Q: The target is a DNA-binding response regulator from a Cryomorphaceae bacterium.

Target sequence: MIRIAIADDHSLFRRGIAMIINEAENLQLVSEASNGKDLVKALSENPADVVLLDLEMPEMDGVETLAVLKEKFQDVRVVILTMHRDEQFIIHLMQHGANGYLLKDAEPEELERCVEAVYEKGFYASDASYKALMTNATQGFMKIEVPDFAGIVKFSERELEVLKLLCDGLTTQAVADRLFLSPRTIEGYRKRLTEKTGTKNTVELAIFAVQKGLVKK

Starting minibinder: SGLESFKSYLQVVLNLMQHPGAIDDEGIELVEKFLEALRDMLEELEEMLEAAEEDDDEDDEEAIEMLEQWINVIREALPEMEQKLRELKRKKR

A: Every structure and outcome here is a computed prediction, not a laboratory measurement.

Q: Evaluate the binder mutations Ala51→Gly/Ala63→Glu: better, worse or equivalent?

A: Predicted to be about equivalent, so the starting design remains the reference. Ala51 in helix 2 touches target Lys154, and Ala63 in helix 3 touches target Ile152. Neither replacement keeps a steady contact, which suggests these small contacts are dispensable.

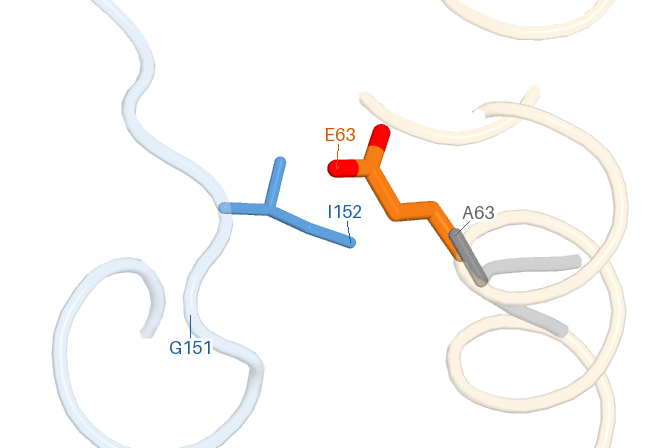
Ala63→Glu beside target Gly151 and Ile152, with the old side chain gray, the new one orange and target residues blue. Only one of the repeated predictions is pictured each time, with dashes for its possible hydrogen bonds; some don't hold up in repeat predictions, and the text doesn't count them.

Q: Tell me if Ser5→Tyr/Asp55→Gly compromises binding.

A: No, predicted binding is intact, and the reference stays. In helix 1, Tyr5 trades a backbone hydrogen bond to target Gln95 for packing against that residue and Ile144. In a loop, Gly55 gives up a salt bridge to target Lys154. These changes may offset each other, or each may matter little.

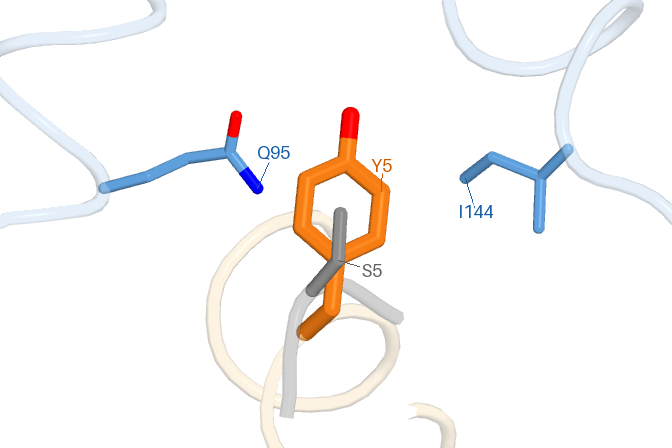
Ser5→Tyr with target Gln95 and Ile144.

Q: Describe the change in predicted affinity from Tyr9→His/Leu16→Met/Phe34→Val/Glu47→Arg.

A: It falls, and with no reliable pose the new contacts are unknown. In the reference, Tyr9 lies against target Ile91, Gln95, Ala137, Gly140, Phe141 and Ile144. Leu16 meets target Phe123, Tyr130, Leu133 and Met134, Phe34 meets target Thr138 and Phe141, and Glu47 is peripheral. Disturbed hydrophobic packing is a plausible cause, but no single mutation can be blamed.

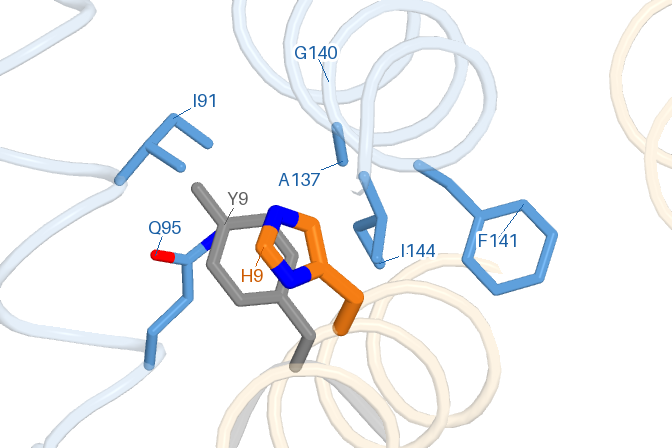
Tyr9→His with target Ile91, Gln95, Ala137, Gly140, Phe141 and Ile144.

Q: Is Ser5→Gln/Gly27→Leu better, worse or equivalent?

A: Better in the prediction, and it becomes the reference. Gln5 loses the backbone hydrogen bond and only grazes the target. In helix 2, where glycine has no steady contact, Leu27 reaches target Tyr130 and Met134. Covering that hydrophobic surface may help, as may leucine's preference for helices, though neither mutation is tested alone.

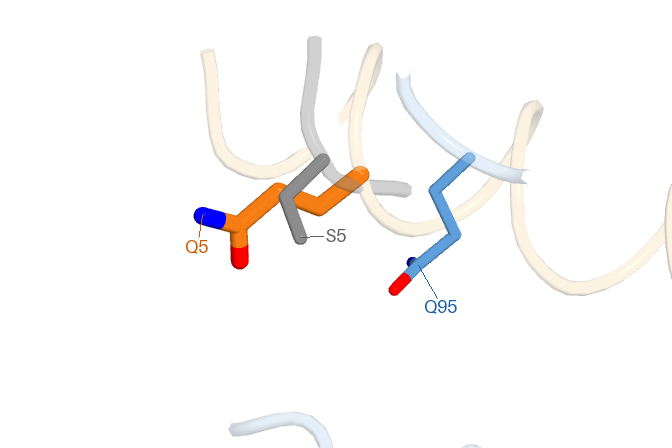
Ser5→Gln with target Gln95.

Q: Does Trp70→Tyr compromise binding?

A: It doesn't; it strengthens predicted binding and is carried forward. Both rings rest against target Val146, Pro147 and Phe149 from helix 3. Binder Phe6 gains target Val146, while binder Met66 loses target Pro147. The smaller ring may fit more comfortably, but the contacts don't settle why.

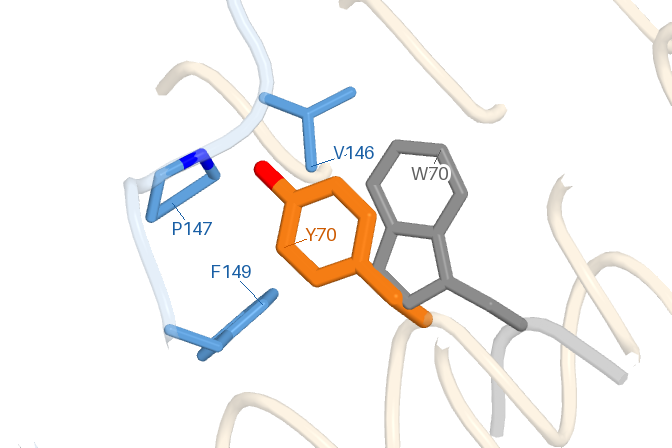
Trp70→Tyr with target Val146, Pro147 and Phe149.

Q: What happens to predicted affinity with Glu26→Lys?

A: It falls sharply. Glu26 in helix 2 forms a salt bridge with target Lys131, whereas Lys26 has no steady target contact. The likely cost is the lost charge pair, possibly compounded by repulsion between the lysines.

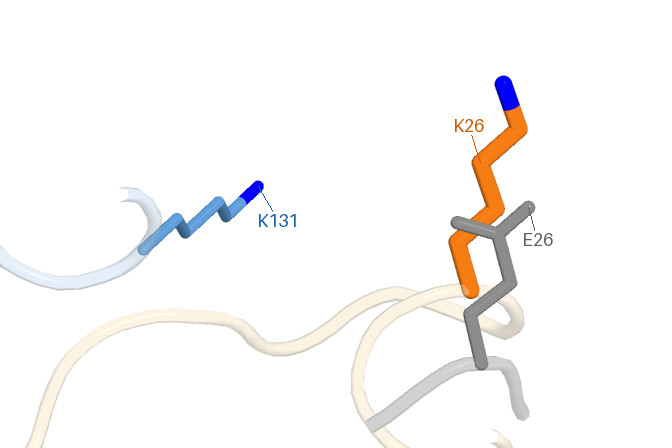
Glu26→Lys with target Lys131.

Q: Evaluate Tyr9→Asp against the reference.

A: A far worse binder, by prediction. Aspartate keeps target Gln95 and Phe141 but loses Ile91, Ala137, Gly140 and Ile144. A short, charged side chain probably leaves this largely hydrophobic site underfilled, and is costly to shield from water.

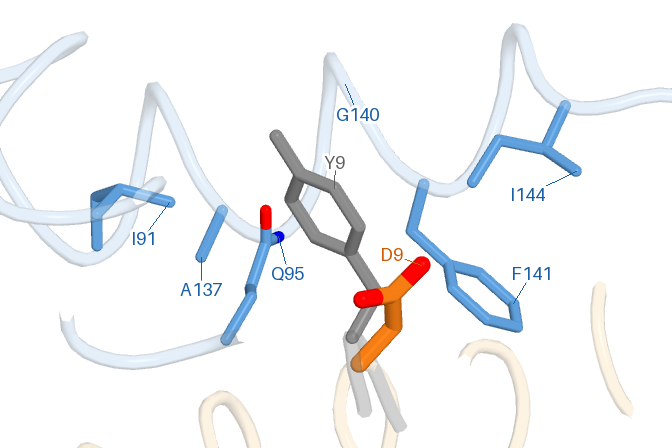
Tyr9→Asp with target Ile91, Gln95, Ala137, Gly140, Phe141 and Ile144.

Q: Tell me whether binding suffers with Val31→Ile.

A: No, modelled binding is about the same, so the reference keeps valine. Either branched side chain touches target Met134 from helix 2, and the extra methyl group finds no new partner.

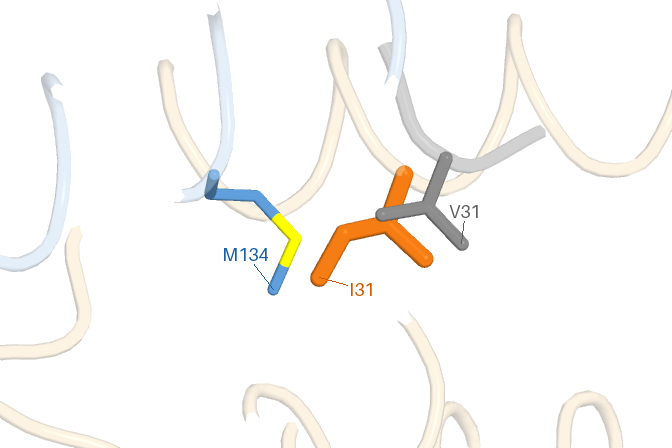
Val31→Ile with target Met134.

Q: Describe the effect of Gly2→Ile/His19→Asp on predicted affinity.

A: It holds steady, and neither mutation is kept. Gly2, near the binder's start, has no steady contact, and isoleucine only brushes target Ile144, Glu145 and Pro147. In the loop after helix 1, His19 leans on target Lys121 and Phe123, while Asp19 forms a salt bridge with that lysine. This may be an even exchange.

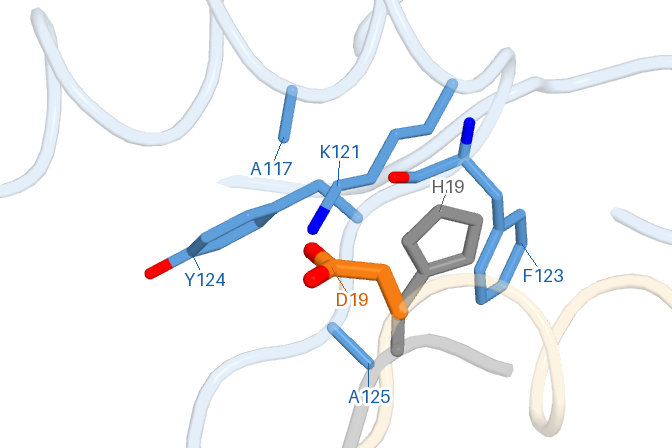
His19→Asp with target Ala117, Lys121, Phe123, Tyr124 and Ala125.

Q: How does Asn15→Lys/Pro20→Gln/Asp24→Glu/Leu30→Arg compare with the reference?

A: It is predicted to be far worse. Lys15 keeps target Phe123, adding Met94 and a hydrogen bond to Ala98's backbone. Glu24 preserves the salt bridge to target Lys131. However, Gln20 loses proline's contact with target Tyr130, and Arg30 hydrogen-bonds to target Thr135 but loses leucine's contact with Met134. New polar bonds seem not to repay the lost packing, although the four effects cannot be separated.

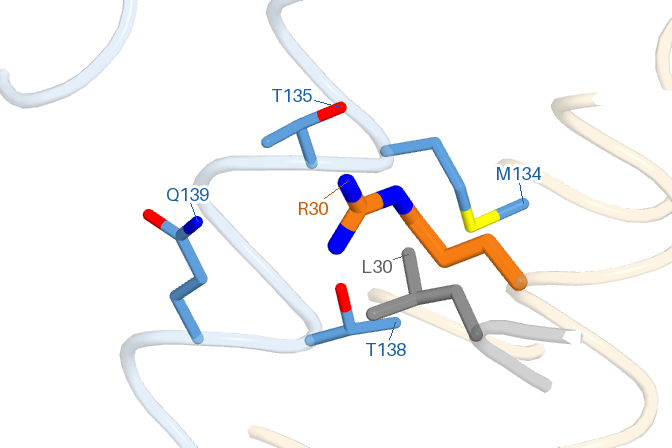
Leu30→Arg with target Met134, Thr135, Thr138 and Gln139.

Q: Is binding compromised by Ala22→His?

A: No, it is predicted to strengthen, making this the new reference. Alanine and histidine alike only skim target Asp127 and Tyr130 from this loop position, so the contacts don't explain the gain.

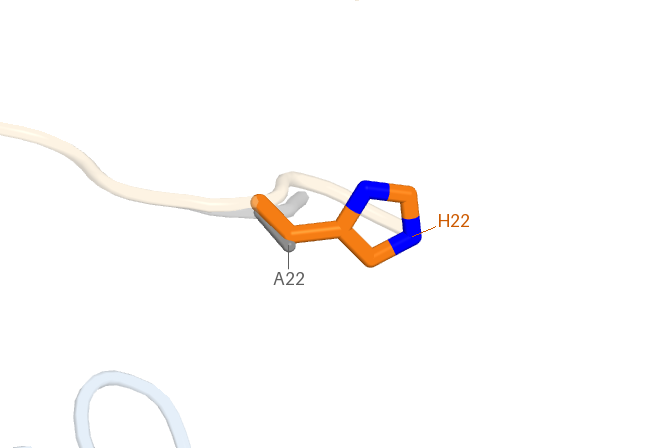
Ala22→His, with no target residue near enough to be drawn.

Q: How does predicted affinity respond to Glu26→Ile?

A: It drops steeply. Like lysine here, isoleucine loses the salt bridge to target Lys131 and has no steady contact. Since a neutral replacement is also costly, the missing acid is a likelier explanation than repulsion alone.

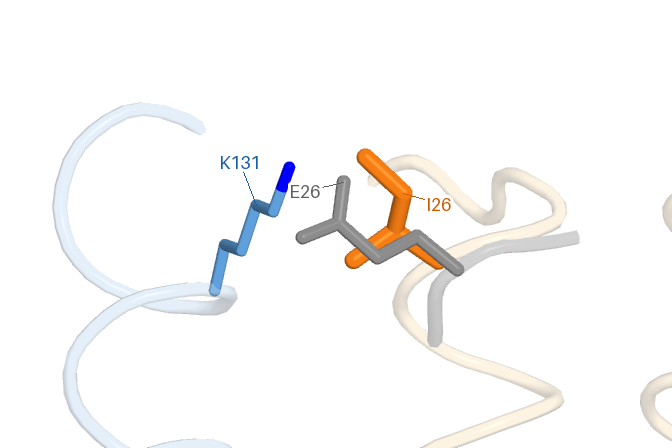
Glu26→Ile with target Lys131.

Q: Evaluate Tyr9→Gln: better, worse or equivalent?

A: Worse, in the model. Like aspartate, glutamine retains only target Gln95 and Phe141. Removing the ring is costly even without adding a charge, suggesting that this site needs tyrosine's broad surface.

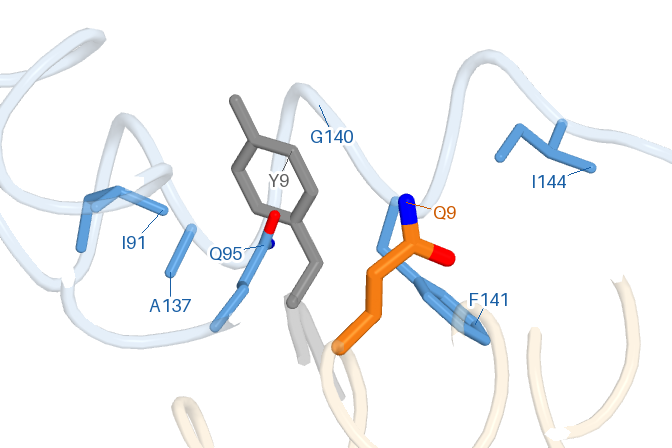
Tyr9→Gln with target Ile91, Gln95, Ala137, Gly140, Phe141 and Ile144.

Q: Tell me if Ala63→Tyr compromises binding.

A: Yes, severely, according to the prediction. Tyrosine still touches target Ile152, but binder Ala52 loses that residue, and binder Leu27 and Val31 lose target Lys131 and Met134, respectively. Glutamate was tolerated here in an earlier pair, so the trouble may be a rigid, bulky ring shifting the binder.

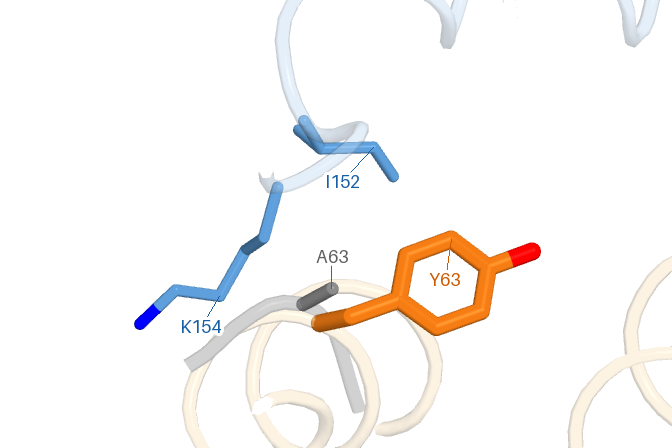
Ala63→Tyr with target Ile152 and Lys154, the old binder overlaid on the new pose.

Q: Describe the change in predicted affinity from Asp60→Leu.

A: It falls a long way. In this reference, Asp60 in helix 3 touches target Ile152. Leucine meets target Val153 instead, and binder Ala52 also loses that isoleucine. Removing an acid near target Lys154, its salt-bridge partner in the starting design, might contribute, but the contacts leave so large a drop unexplained.

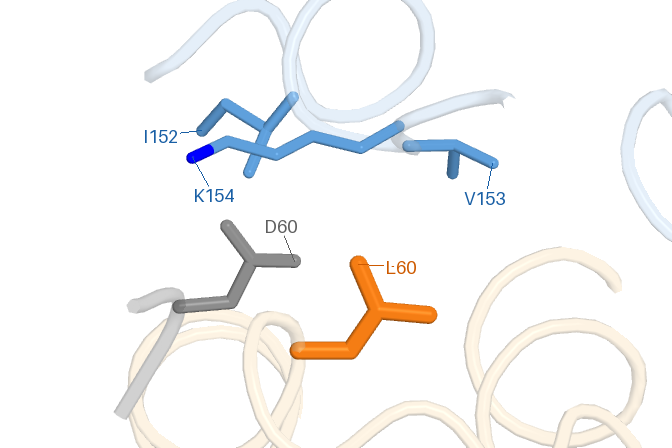
Asp60→Leu with target Ile152, Val153 and Lys154.

Q: Does Leu67→Ile make a better, worse or equivalent binder?

A: A much worse one, as modelled. Both residues touch target Phe149, yet contacts shift elsewhere: binder Phe6 loses target Val146, for example, while binder Met17 gains target Met134. Isoleucine branches closer to the backbone and may disturb the packing of helix 3, though that is only an inference.

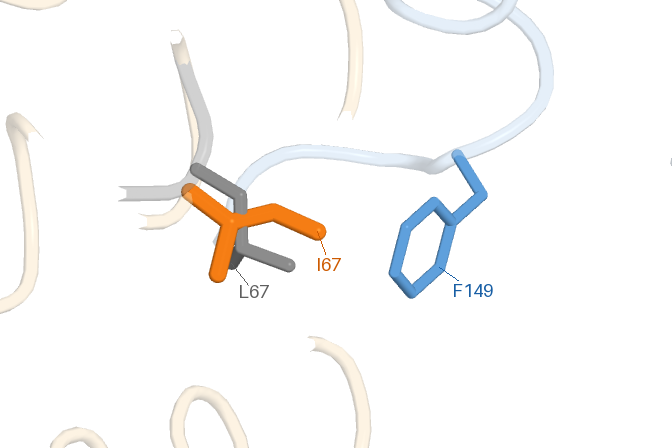
Leu67→Ile with target Phe149, the old binder overlaid on the new pose.

Q: Does Gly21→Glu/Met66→Glu weaken binding?

A: Yes, predicted binding is weaker. Gly21 sits in a loop, hardly reaching target Asp127. Glu21 gains a backbone hydrogen bond to it but brings two negative charges together. Glu66 still meets target Phe149, offering a charged group where methionine is hydrophobic. Either mismatch could be responsible.

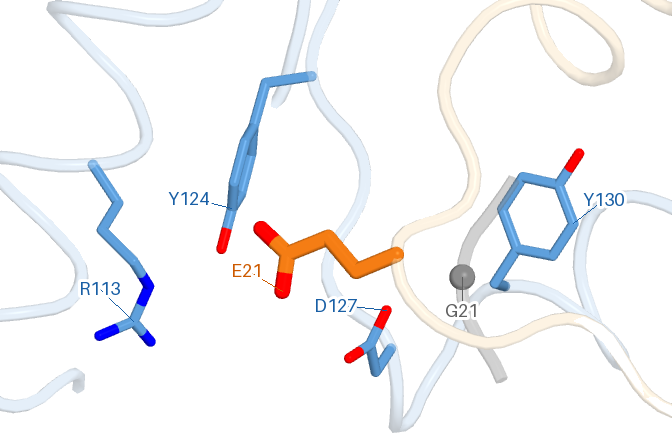
Gly21→Glu with target Arg113, Tyr124, Asp127 and Tyr130.

Q: What does Phe6→Ile/Val13→Ile/Asn15→Met/Leu16→Ile do to predicted affinity?

A: It rises, and all four helix 1 mutations are kept. Ile6 retains target Phe141 and exchanges Val146 for Ile144. Ile13 adds target Met134 to Ala137 and Thr138. Met15 extends beyond target Phe123 to Met94 and Asn99. Ile16 keeps leucine's packing partners and adds target Met94, though it loses a backbone hydrogen bond to Tyr130. Broader hydrophobic coverage probably helps, but the credit belongs to the group.

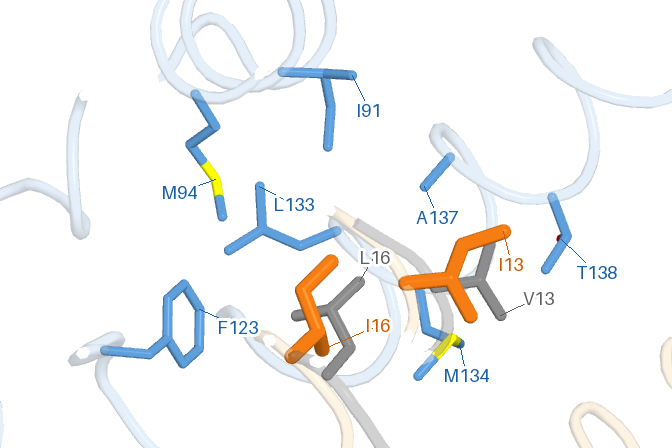
Leu16→Ile and Val13→Ile with target Ile91, Met94, Phe123, Leu133, Met134, Ala137 and Thr138.

Q: Which design is best overall?

A: This last one, which carries Ser5→Gln/Phe6→Ile/Val13→Ile/Asn15→Met/Leu16→Ile/Ala22→His/Gly27→Leu/Trp70→Tyr. It is predicted to bind far better than the start, with a confidently modelled interface.

Final sequence: SGLEQIKSYLQVILMIMQHPGHIDDELIELVEKFLEALRDMLEELEEMLEAAEEDDDEDDEEAIEMLEQYINVIREALPEMEQKLRELKRKKR

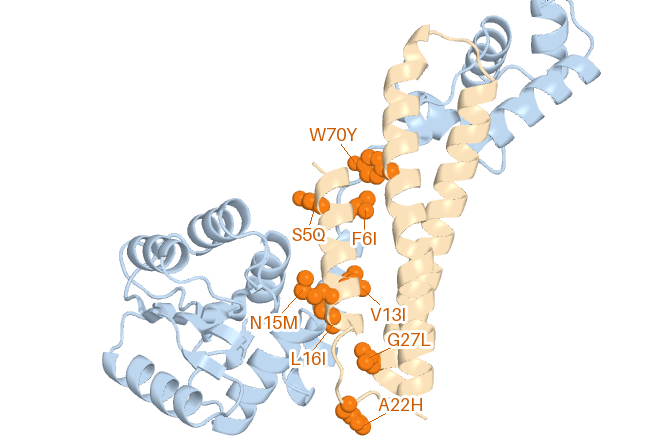
The final complex, with the target pale blue, the binder pale orange and side chains that differ from the start as orange spheres.

Q: What does this target want from a binder?

A: The predictions favor a broad hydrophobic face. On helix 1, they favor Tyr9 between target Ile91 and Phe141, with aliphatic residues at binder positions 6, 13, 15 and 16 covering target Met94, Phe123, Met134 and Ile144. On helix 2, Leu27, Leu30 and valine or isoleucine at 31 surround target Met134, and Phe34 meets target Phe141. On helix 3, Met66, Leu67 and Tyr70 gather around target Phe149.

Charge is favored at the edges, with binder Glu26 paired to target Lys131 and binder Asp60 retained near target Lys154. Binder His22 is also favored, for unclear reasons.

The predictions argue against replacing the binder's Tyr9 with a smaller polar residue, removing its acids at 26 or 60, or placing tyrosine at 63 or isoleucine at 67. Less certainly, since the evidence comes from combined mutations, they discourage adding an acid beside target Asp127 or charges against target Met134 and Phe149.